Antibody Fv variants against a Rhizobiaceae HNH domain-containing protein

The target is an HNH domain-containing protein from Rhizobiaceae, or possibly one domain of it. Its site centres on a loop of aromatic, polar and charged residues, bordered by helices, a short strand segment and the C-terminal tail.

Target sequence: MRNSRKIKKLRNKAAQGQQWHCYYCREPMWDEDPRAFGERFSLSLGEALRYRCTAEHLHERGKAGADVERNVVAACRYCNRTRHRAKRPRDAASYAKHVRSRMEGGRWHPFRLRRQPDL

Starting Fv, heavy and light chains: VH: QVQLVQSGAEVKKPGSSVKVSCKASGGNFGFYTISWVRQAPGQGLEYLGWIGTFPKSKKYNEKFKGRVTITADKSTSTAYMELSSLRSEDTAVYYCARLHIFGSYGEKPIDYWGQGTMVTVSS VL: DVVMTQSPLSLPVTLGQPASISCRSSQSIEKDSFLNSLYWFQQRPGQSPRRLIYKISNRASGVPDRFSGSGSGTDFTLKISRVEAEDVGVYYCMQSSRDSITFGQGTKLEIK

Predicted complex (target, then binder):
Amino acid sequence: MRNSRKIKKLRNKAAQGQQWHCYYCREPMWDEDPRAFGERFSLSLGEALRYRCTAEHLHERGKAGADVERNVVAACRYCNRTRHRAKRPRDAASYAKHVRSRMEGGRWHPFRLRRQPDL
Amino acid sequence: QVQLVQSGAEVKKPGSSVKVSCKASGGNFGFYTISWVRQAPGQGLEYLGWIGTFPKSKKYNEKFKGRVTITADKSTSTAYMELSSLRSEDTAVYYCARLHIFGSYGEKPIDYWGQGTMVTVSS
Amino acid sequence: DVVMTQSPLSLPVTLGQPASISCRSSQSIEKDSFLNSLYWFQQRPGQSPRRLIYKISNRASGVPDRFSGSGSGTDFTLKISRVEAEDVGVYYCMQSSRDSITFGQGTKLEIK
């Protein structure tokens, strides 16, 4: 794996600046403990996989290097994979608006994870 | 309601350390970040850093890197801020707060602040 | 670090009159950005701070509609349409970014 340690460092720095919330859908993400995440949000391990933290390249680069701090954000696995399924993925800004619209309509994830705690 | 209760006032000598506690009650501590902010007498607010308890994460103001340590104990719903190598300039009220810096779409943030802890550094 | 500069630092206002507080950022803050934003806080005498405005122009829960935020780029404004006695205190802008969180110096609002 070329530079997998560098990419993980970039991802982790981005995630920390995002308080471990997805750049696109704004839902919480996990890194190393899907069981704890699943228990917290009442998810199966398979359902929790959607929320695995991944490195997201804002600009696709098939060549010399997209692995720089300004080009890497943290996004959940589902948002990252879904953006890049298309032959021509939407640019990051357009995709963020798309995900926001779908989240507001309740049509992106099966449910919202984030809850305001209350007494 | 969520409440943040901080430890009592402290008087410290230069060169020593202080550890301020912030206990959360009436809510689920594990879903939130806790921020630390200080205010010197007659001065403005200064952000020190934050800690999140799930996933575990933290960030410090670079001005205080190496002197400030922020920790949390989920089992007691308590966050801690420790400041070392104290100087007279560190005399301030220290606040903990639950602040939503990032939130889900369409949610209005609700913030909770501790009552503040006066730390006085004098010889 | 991003520097936040407030103006004025002292603001005497007659009850019932409008008040306006300016905040300038050393770095641009993008509208609707996830990675950075601007907030306004109020601190009444003897009290802990409270958030008034998040993401430049959105009122936090329980904040009266006489408070409004606006601005873009590096220039932001908090307005109070009619100052009430309870509005006495110090007002702070705050930026958040991937790299830092910083407050402005504060603006002390007083009734003259």
């Amino acid at each position: 794996m070329r530079n997998s340690r560098k990419i993980k460092k970039l991802r982790n720095k981005a995630a920390q600046g995002q308080q471990w919330h997805c750049y696109y859908c704004r839902e919480p993400m996990w890194d190393e403990d899907p069981r704890a995440f699943g228990e917290r949000f009442s998810l199966s391990l398979g359902e929790a996989l959607r929320y695995r933290c991944t490195a997201e390249h804002l600009h696709e680069r098939g060549k010399a290097g997209a692995d720089v701090e300004r080009n890497v954000v943290a996004a959940c696995r589902y948002c990252n994979r879904t953006r890049h399924r298309a032959k021509r993925p939407r640019d990051a800004a357009s995709y963020a608006k798309h995900v926001r619209s779908r989240m507001e309509g309740g049509r992106w994830h099966p449910f919202r994870l984030r809850r305001q705690p209350d007494l | 309601q969520v409440q943040l209760v901080q430890s009592g006032a402290e008087v410290k000598k230069p060169g020593s350390s202080v550890k301020v506690s912030c206990k959360a009650s009436g809510g689920n501590f594990g879903f939130y970040t806790i921020s630390w902010v200080r205010q010197a007498p007659g001065q403005g607010l200064e952000y020190l850093g934050w800690i999140g308890t799930f996933p575990k994460s933290k960030k410090y103001n670079e001005k205080f890197k190496g002197r400030v340590t922020i920790t949390a104990d989920k089992s007691t719903s308590t966050a801690y801020m420790e400041l070392s190598s104290l100087r007279s300039e560190d005399t301030a009220v220290y606040y903990c707060a639950r602040l939503h810096i990032f939130g889900s779409y369409g949610e209005k943030p609700i913030d909770y602040w501790g009552q503040g802890t006066m730390v006085t550094v004098s010889s | 670090d991003v520097v936040m500069t407030q103006s004025p630092l002292s603001l005497p206002v007659t009850l019932g009159q409008p008040a306006s507080i300016s905040c300038r950022s050393s770095q641009s803050i993008e509208k609707d950005s996830f990675l950075n934003s601007l907030y306004w806080f109020q601190q009444r005498p003897g009290q802990s701070p409270r958030r008034l405005i998040y993401k430049i122009s959105n009122r936090a829960s329980g904040v009266p509609d006489r408070f409004s935020g606006s601005g873009s780029g590096t220039d932001f404004t908090l307005k109070i349409s009619r100052v009430e006695a309870e509005d006495v205190g110090v007002y702070y802008c705050m930026q958040s970014s991937r790299d830092s969180i910083t407050f402005g110096q504060g603006t002390k609002l007083e009734i003259k």

All structures and binding outcomes here come from prediction, not measurement. Numbering runs sequentially along each chain rather than following an antibody scheme. Each round modifies the incumbent, the best design so far, and is compared with it.

Round 1. All told, the light Phe34Asp variant is predicted to bind far more weakly. In CDR-L1, the phenylalanine rests against target Gln18, His21, Cys22, Tyr23 and Arg26. With aspartate, the Fv cannot be placed reliably, which suggests that a small charged group cannot replace this nonpolar cover. The starting design remains the incumbent.

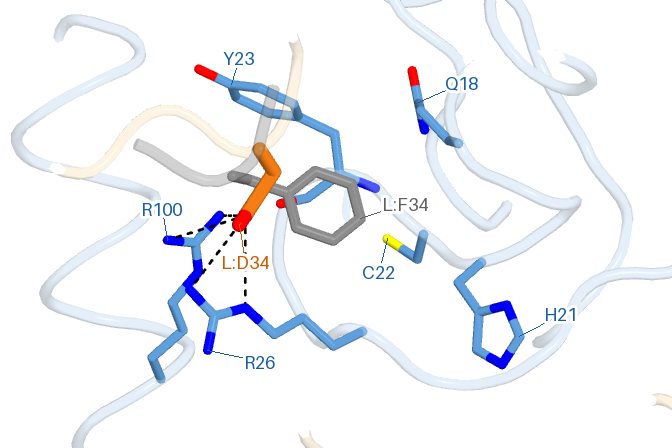
Light Phe34Asp, with the old side chain gray, the new one orange, and target residues including His21, Tyr23 and Arg26 blue. Throughout, dashed lines are the polar contacts of just the one model drawn; the text follows the consensus of the predictions, so the two can differ.

Round 2. The short version for heavy His100Arg: better predicted binding. The CDR-H3 histidine has no consistent partner, whereas arginine forms a salt bridge with target Asp118, despite lying near target Arg115. Heavy Val2 and Arg98 also pick up target Leu119, so engaging the tail plausibly helps. This variant becomes the incumbent.

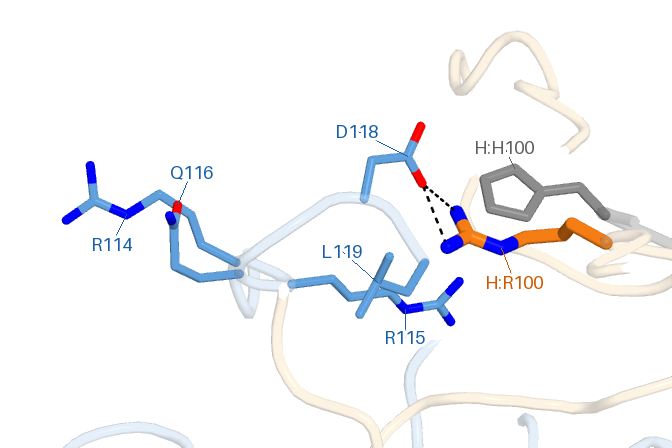
Heavy His100Arg with target Arg115, Asp118 and Leu119.

Round 3. When it comes to heavy Phe102Tyr, modelled binding stays about where it was. This CDR-H3 ring still covers target Gly17, Gln18 and Gln19, and adds His21 and a hydrogen bond to the Gly17 backbone. The salt bridge from heavy Arg100 disappears, perhaps offsetting those gains. Phenylalanine stays.

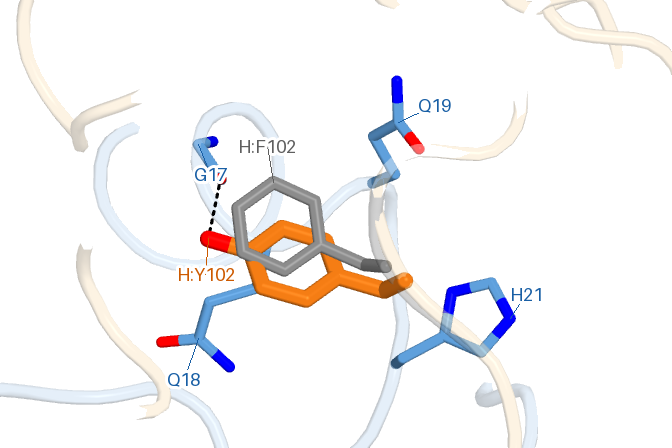
Heavy Phe102Tyr with target Gly17, Gln18, Gln19 and His21.

Round 4. As for heavy Gly103Ile, the Fv is expected to bind about as well as before. The CDR-H3 glycine only grazes target His21 and Arg26, and isoleucine merely brushes Arg26, so the added bulk seems to find little to hold. The substitution is dropped.

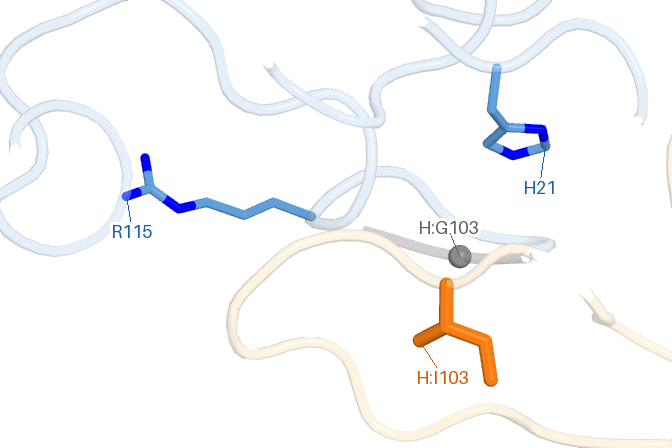
Heavy Gly103Ile with target His21 and Arg115.

Round 5. According to the prediction, heavy Lys58Ile, Phe102Val and Gly103Val together make the Fv better at holding the target. Heavy Val102 gives up target Gly17 and Gln18, but meets His21 and hydrogen-bonds through its backbone to Gln19. Heavy positions 58, in CDR-H2, and 103 make only glancing contact before and after. The contacts do not clearly explain the gain, and no single substitution can be credited. All three enter the incumbent.

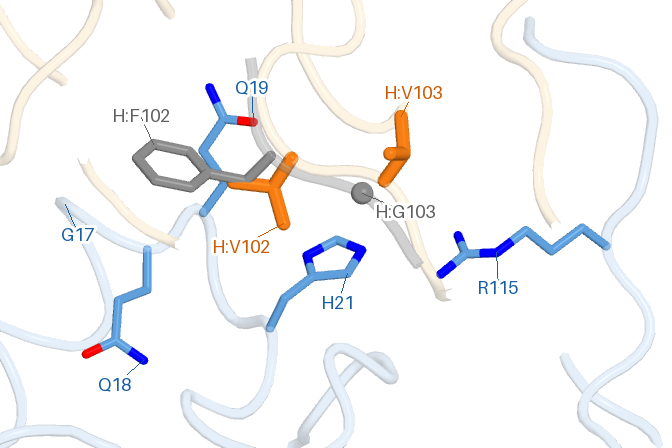
Heavy Phe102Val and Gly103Val with target Gly17, Gln18, Gln19 and His21.

Round 6. The Fv bearing light Asp32Lys is predicted to engage the target far less tightly than the incumbent does. This CDR-L1 aspartate forms a salt bridge with target Arg100, and the lysine variant yields no dependable bound structure. Reversing the charge probably turns attraction into repulsion. Aspartate is kept.

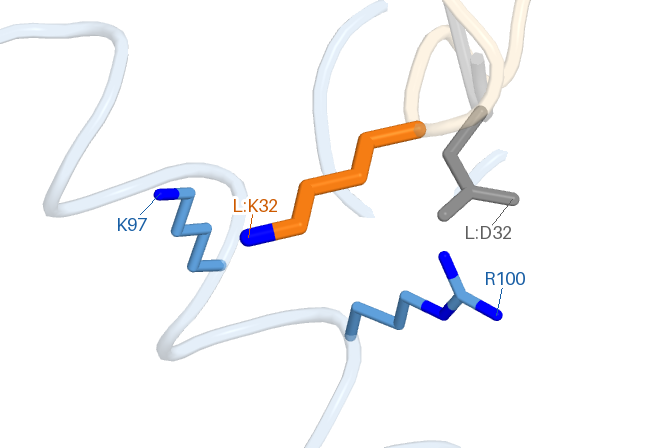
Light Asp32Lys, overlaid on the earlier design's pose, with target Lys97 and Arg100.

Round 7. All told, the light Phe34Leu variant shows about the same computed binding. Leucine keeps target Gln18, Tyr23 and Arg26 while releasing His21 and Cys22. Taken with round 1, this suggests that the position needs hydrophobic bulk more than an aromatic ring. The incumbent is unchanged.

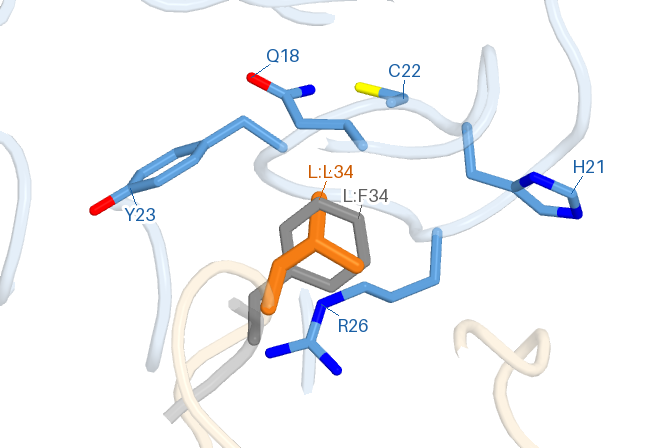
Light Phe34Leu with target Gln18, His21, Cys22, Tyr23 and Arg26.

Round 8. The short version for heavy Val102Phe: binding is expected to improve. The ring gives up valine's backbone hydrogen bond but spans target Gly17 and Gln18 as well as Gln19 and His21. Nearby, heavy Trp50 reaches target Gly17, and the heavy Lys56 backbone bonds to target Trp20. Broader coverage probably helps, and round 5's gain now appears to stem from heavy Ile58, Val103 or both. This variant becomes the incumbent.

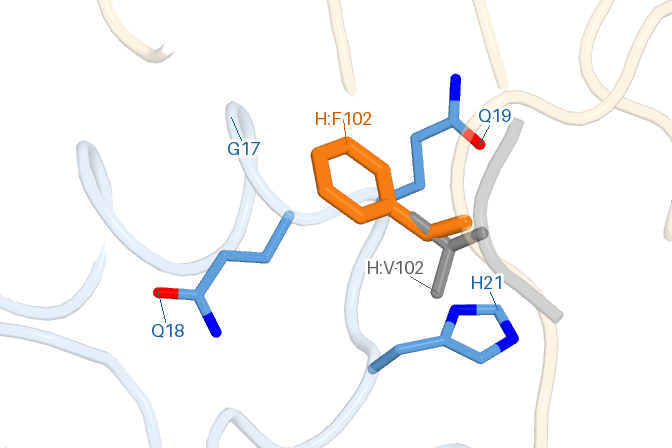
Heavy Val102Phe with target Gly17, Gln18, Gln19 and His21.

Round 9. When it comes to heavy Pro55Gly, predicted binding gets much worse. The CDR-H2 proline lies against target Trp20, while glycine holds no lasting contact. Neighbouring hydrogen bonds to target Trp20 and Gln16 also vanish. Glycine probably both removes a packing surface and loosens the loop. Proline stays.

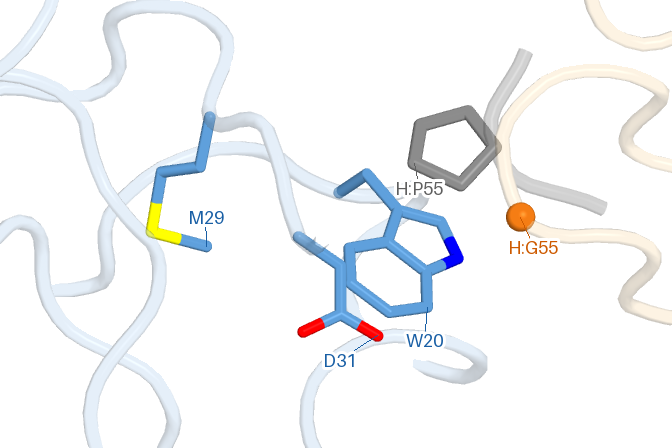
Heavy Pro55Gly with target Trp20, Met29 and Asp31.

Round 10. As for heavy Tyr105Gln, the Fv ends up binding far worse in the model. This CDR-H3 tyrosine sits against target Cys25, Arg26, Arg100 and Met103 and hydrogen-bonds to Arg26. The variant has no trustworthy placement. Glutamine can form hydrogen bonds, but presumably lacks the broad face this patch needs. Tyrosine is retained.

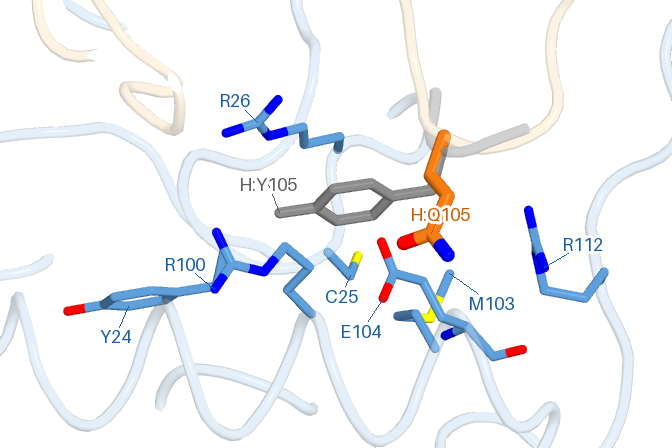
Heavy Tyr105Gln, overlaid on the earlier design's pose, with target Cys25, Arg26, Arg100 and Met103.

Round 11. According to the prediction, heavy Glu107Lys makes the Fv much worse at holding the target. The CDR-H3 glutamate leans on target Arg115, which lysine hardly reaches. Like-charge repulsion is a plausible cause, and a restored salt bridge from heavy Arg100 to target Asp118 does not compensate. The incumbent stands.

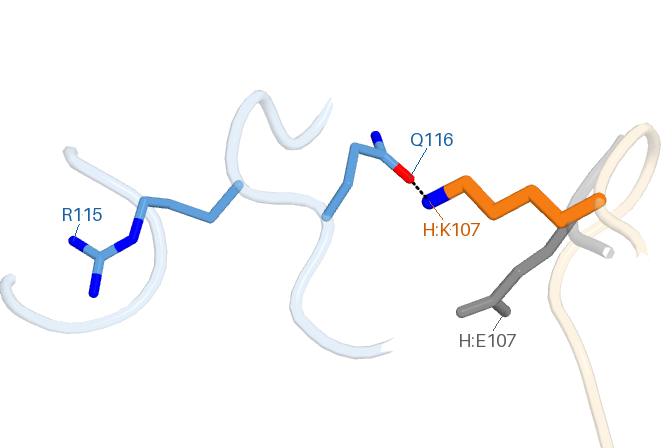
Heavy Glu107Lys with target Arg115 and Gln116.

Round 12. The Fv bearing heavy Phe31Met, Thr33Val and Ser104His is modelled to engage the target far less tightly than the incumbent does. In CDR-H1, methionine extends from target Arg40 to Pro28 and Phe41, and valine settles against target Gln19. In CDR-H3, histidine trades serine's hydrogen bonds to target Glu27 and the Arg26 backbone for packing and a bond to Arg115. That trade may be costly, but the three effects cannot be separated. None is kept.

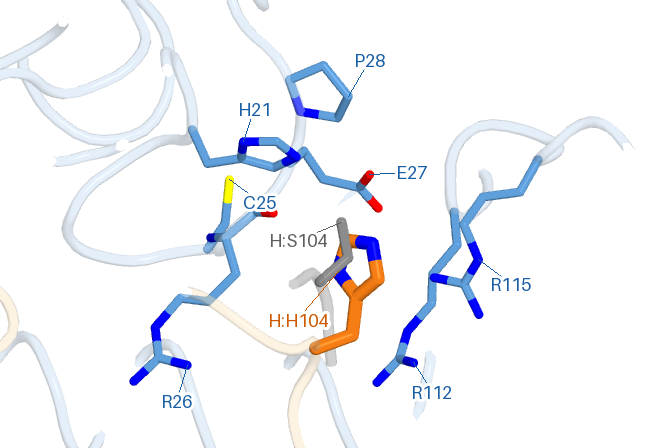
Heavy Ser104His with target Arg26, Glu27 and Arg115.

Round 13. All told, the heavy Ser104Asn variant is computed to bind far more weakly. Asparagine preserves the hydrogen bond to the target Arg26 backbone but loses the one to Glu27, and heavy Arg100 lets go of target His21. Serine's small hydroxyl side chain appears to fit where larger polar groups do not, consistent with round 12. Serine stays.

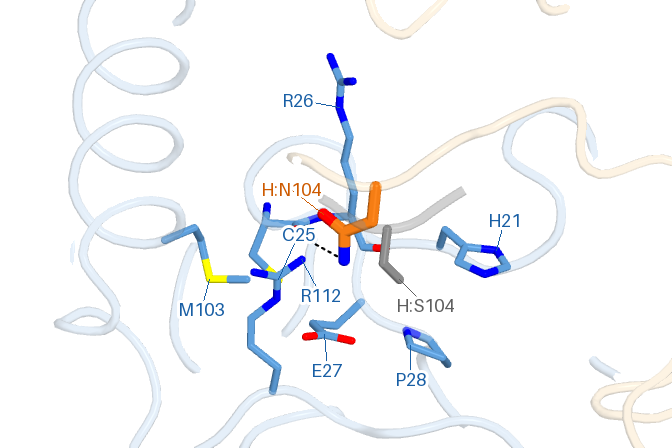
Heavy Ser104Asn with target His21, Arg26 and Glu27.

Round 14. The short version for heavy Ser57His: worse predicted binding. The CDR-H2 serine hydrogen-bonds to the target Gln16 backbone. Histidine spreads across target Gln16, Gln19 and Trp20 without that bond, and other hydrogen bonds to target Gln19, Trp20 and His21 disappear. Extra packing seems a poor exchange for this network, and the substitution is dropped.

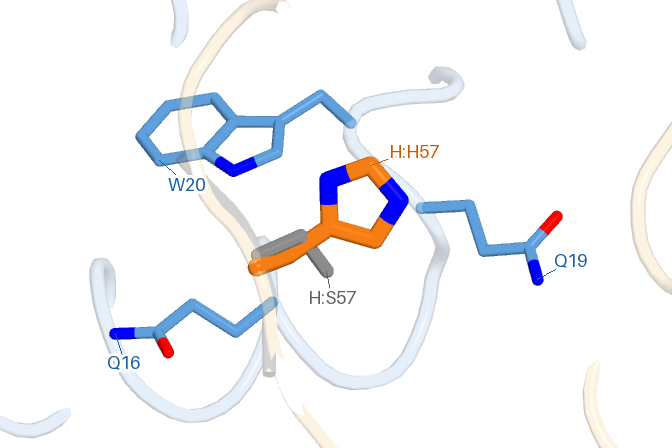
Heavy Ser57His with target Gln16, Gln19 and Trp20.

Round 15. When it comes to heavy Phe31Met and Trp50Gln with light Arg98Glu, modelled binding gets much worse. Methionine keeps target Arg40 and adds Phe41. In CDR-H2, glutamine loses most of tryptophan's contact with target Gly17 and Gln19. In CDR-L3, glutamate cannot donate arginine's hydrogen bonds to the backbone of target Glu69 and Val72. Either loss could matter, but neither is isolated. The incumbent stands.

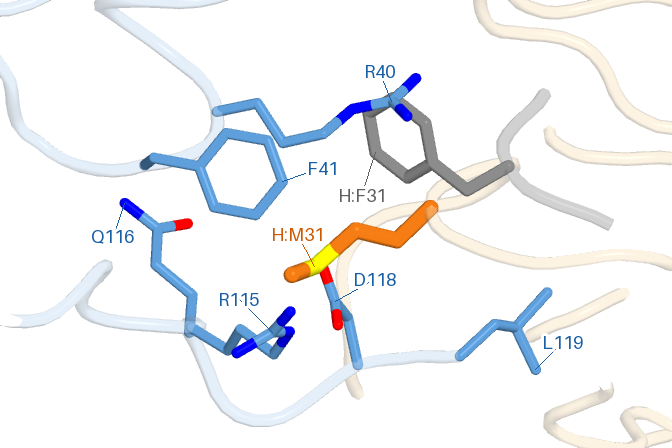
Heavy Phe31Met with target Arg40 and Phe41.

The best design overall is the round 8 variant, which carries heavy Lys58Ile, His100Arg and Gly103Val. It is predicted to bind far better than the start, with moderate confidence in the modelled interface.

Final Fv: VH: QVQLVQSGAEVKKPGSSVKVSCKASGGNFGFYTISWVRQAPGQGLEYLGWIGTFPKSIKYNEKFKGRVTITADKSTSTAYMELSSLRSEDTAVYYCARLRIFVSYGEKPIDYWGQGTMVTVSS VL: DVVMTQSPLSLPVTLGQPASISCRSSQSIEKDSFLNSLYWFQQRPGQSPRRLIYKISNRASGVPDRFSGSGSGTDFTLKISRVEAEDVGVYYCMQSSRDSITFGQGTKLEIK

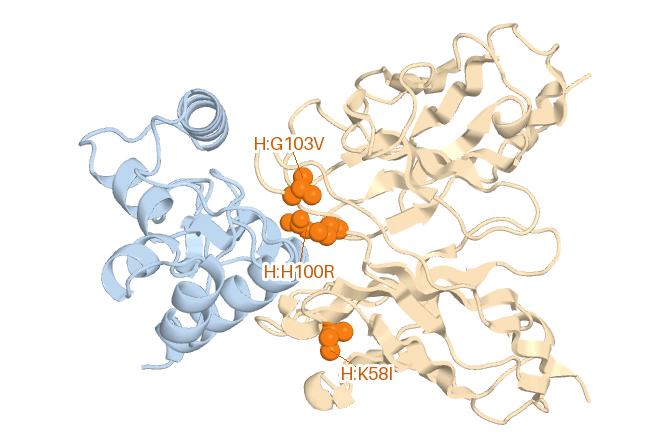
The final complex, with the target pale blue, the Fv pale orange and side chains that differ from the start as orange spheres.

Against this target, the predictions favor broad packing over the stretch from Gly17 to Arg26: aromatic rings at heavy 102 and 105, phenylalanine or leucine at light 34, and proline at heavy 55. They favor small, hydrogen-bonding serines at heavy 57 and 104, and acidic residues at light 32 and heavy 107, opposite target arginines. Arginine is preferred to histidine at heavy 100, although its modelled partner shifts from target Asp118 to His21. Heavy Trp50, Ile58 and Val103 and light Arg98 have support only from combined substitutions. The predictions argue against lysine facing target Arg100 or Arg115, polar replacements for the rings at light 34 and heavy 105, glycine at heavy 55, and bulkier residues in place of those serines.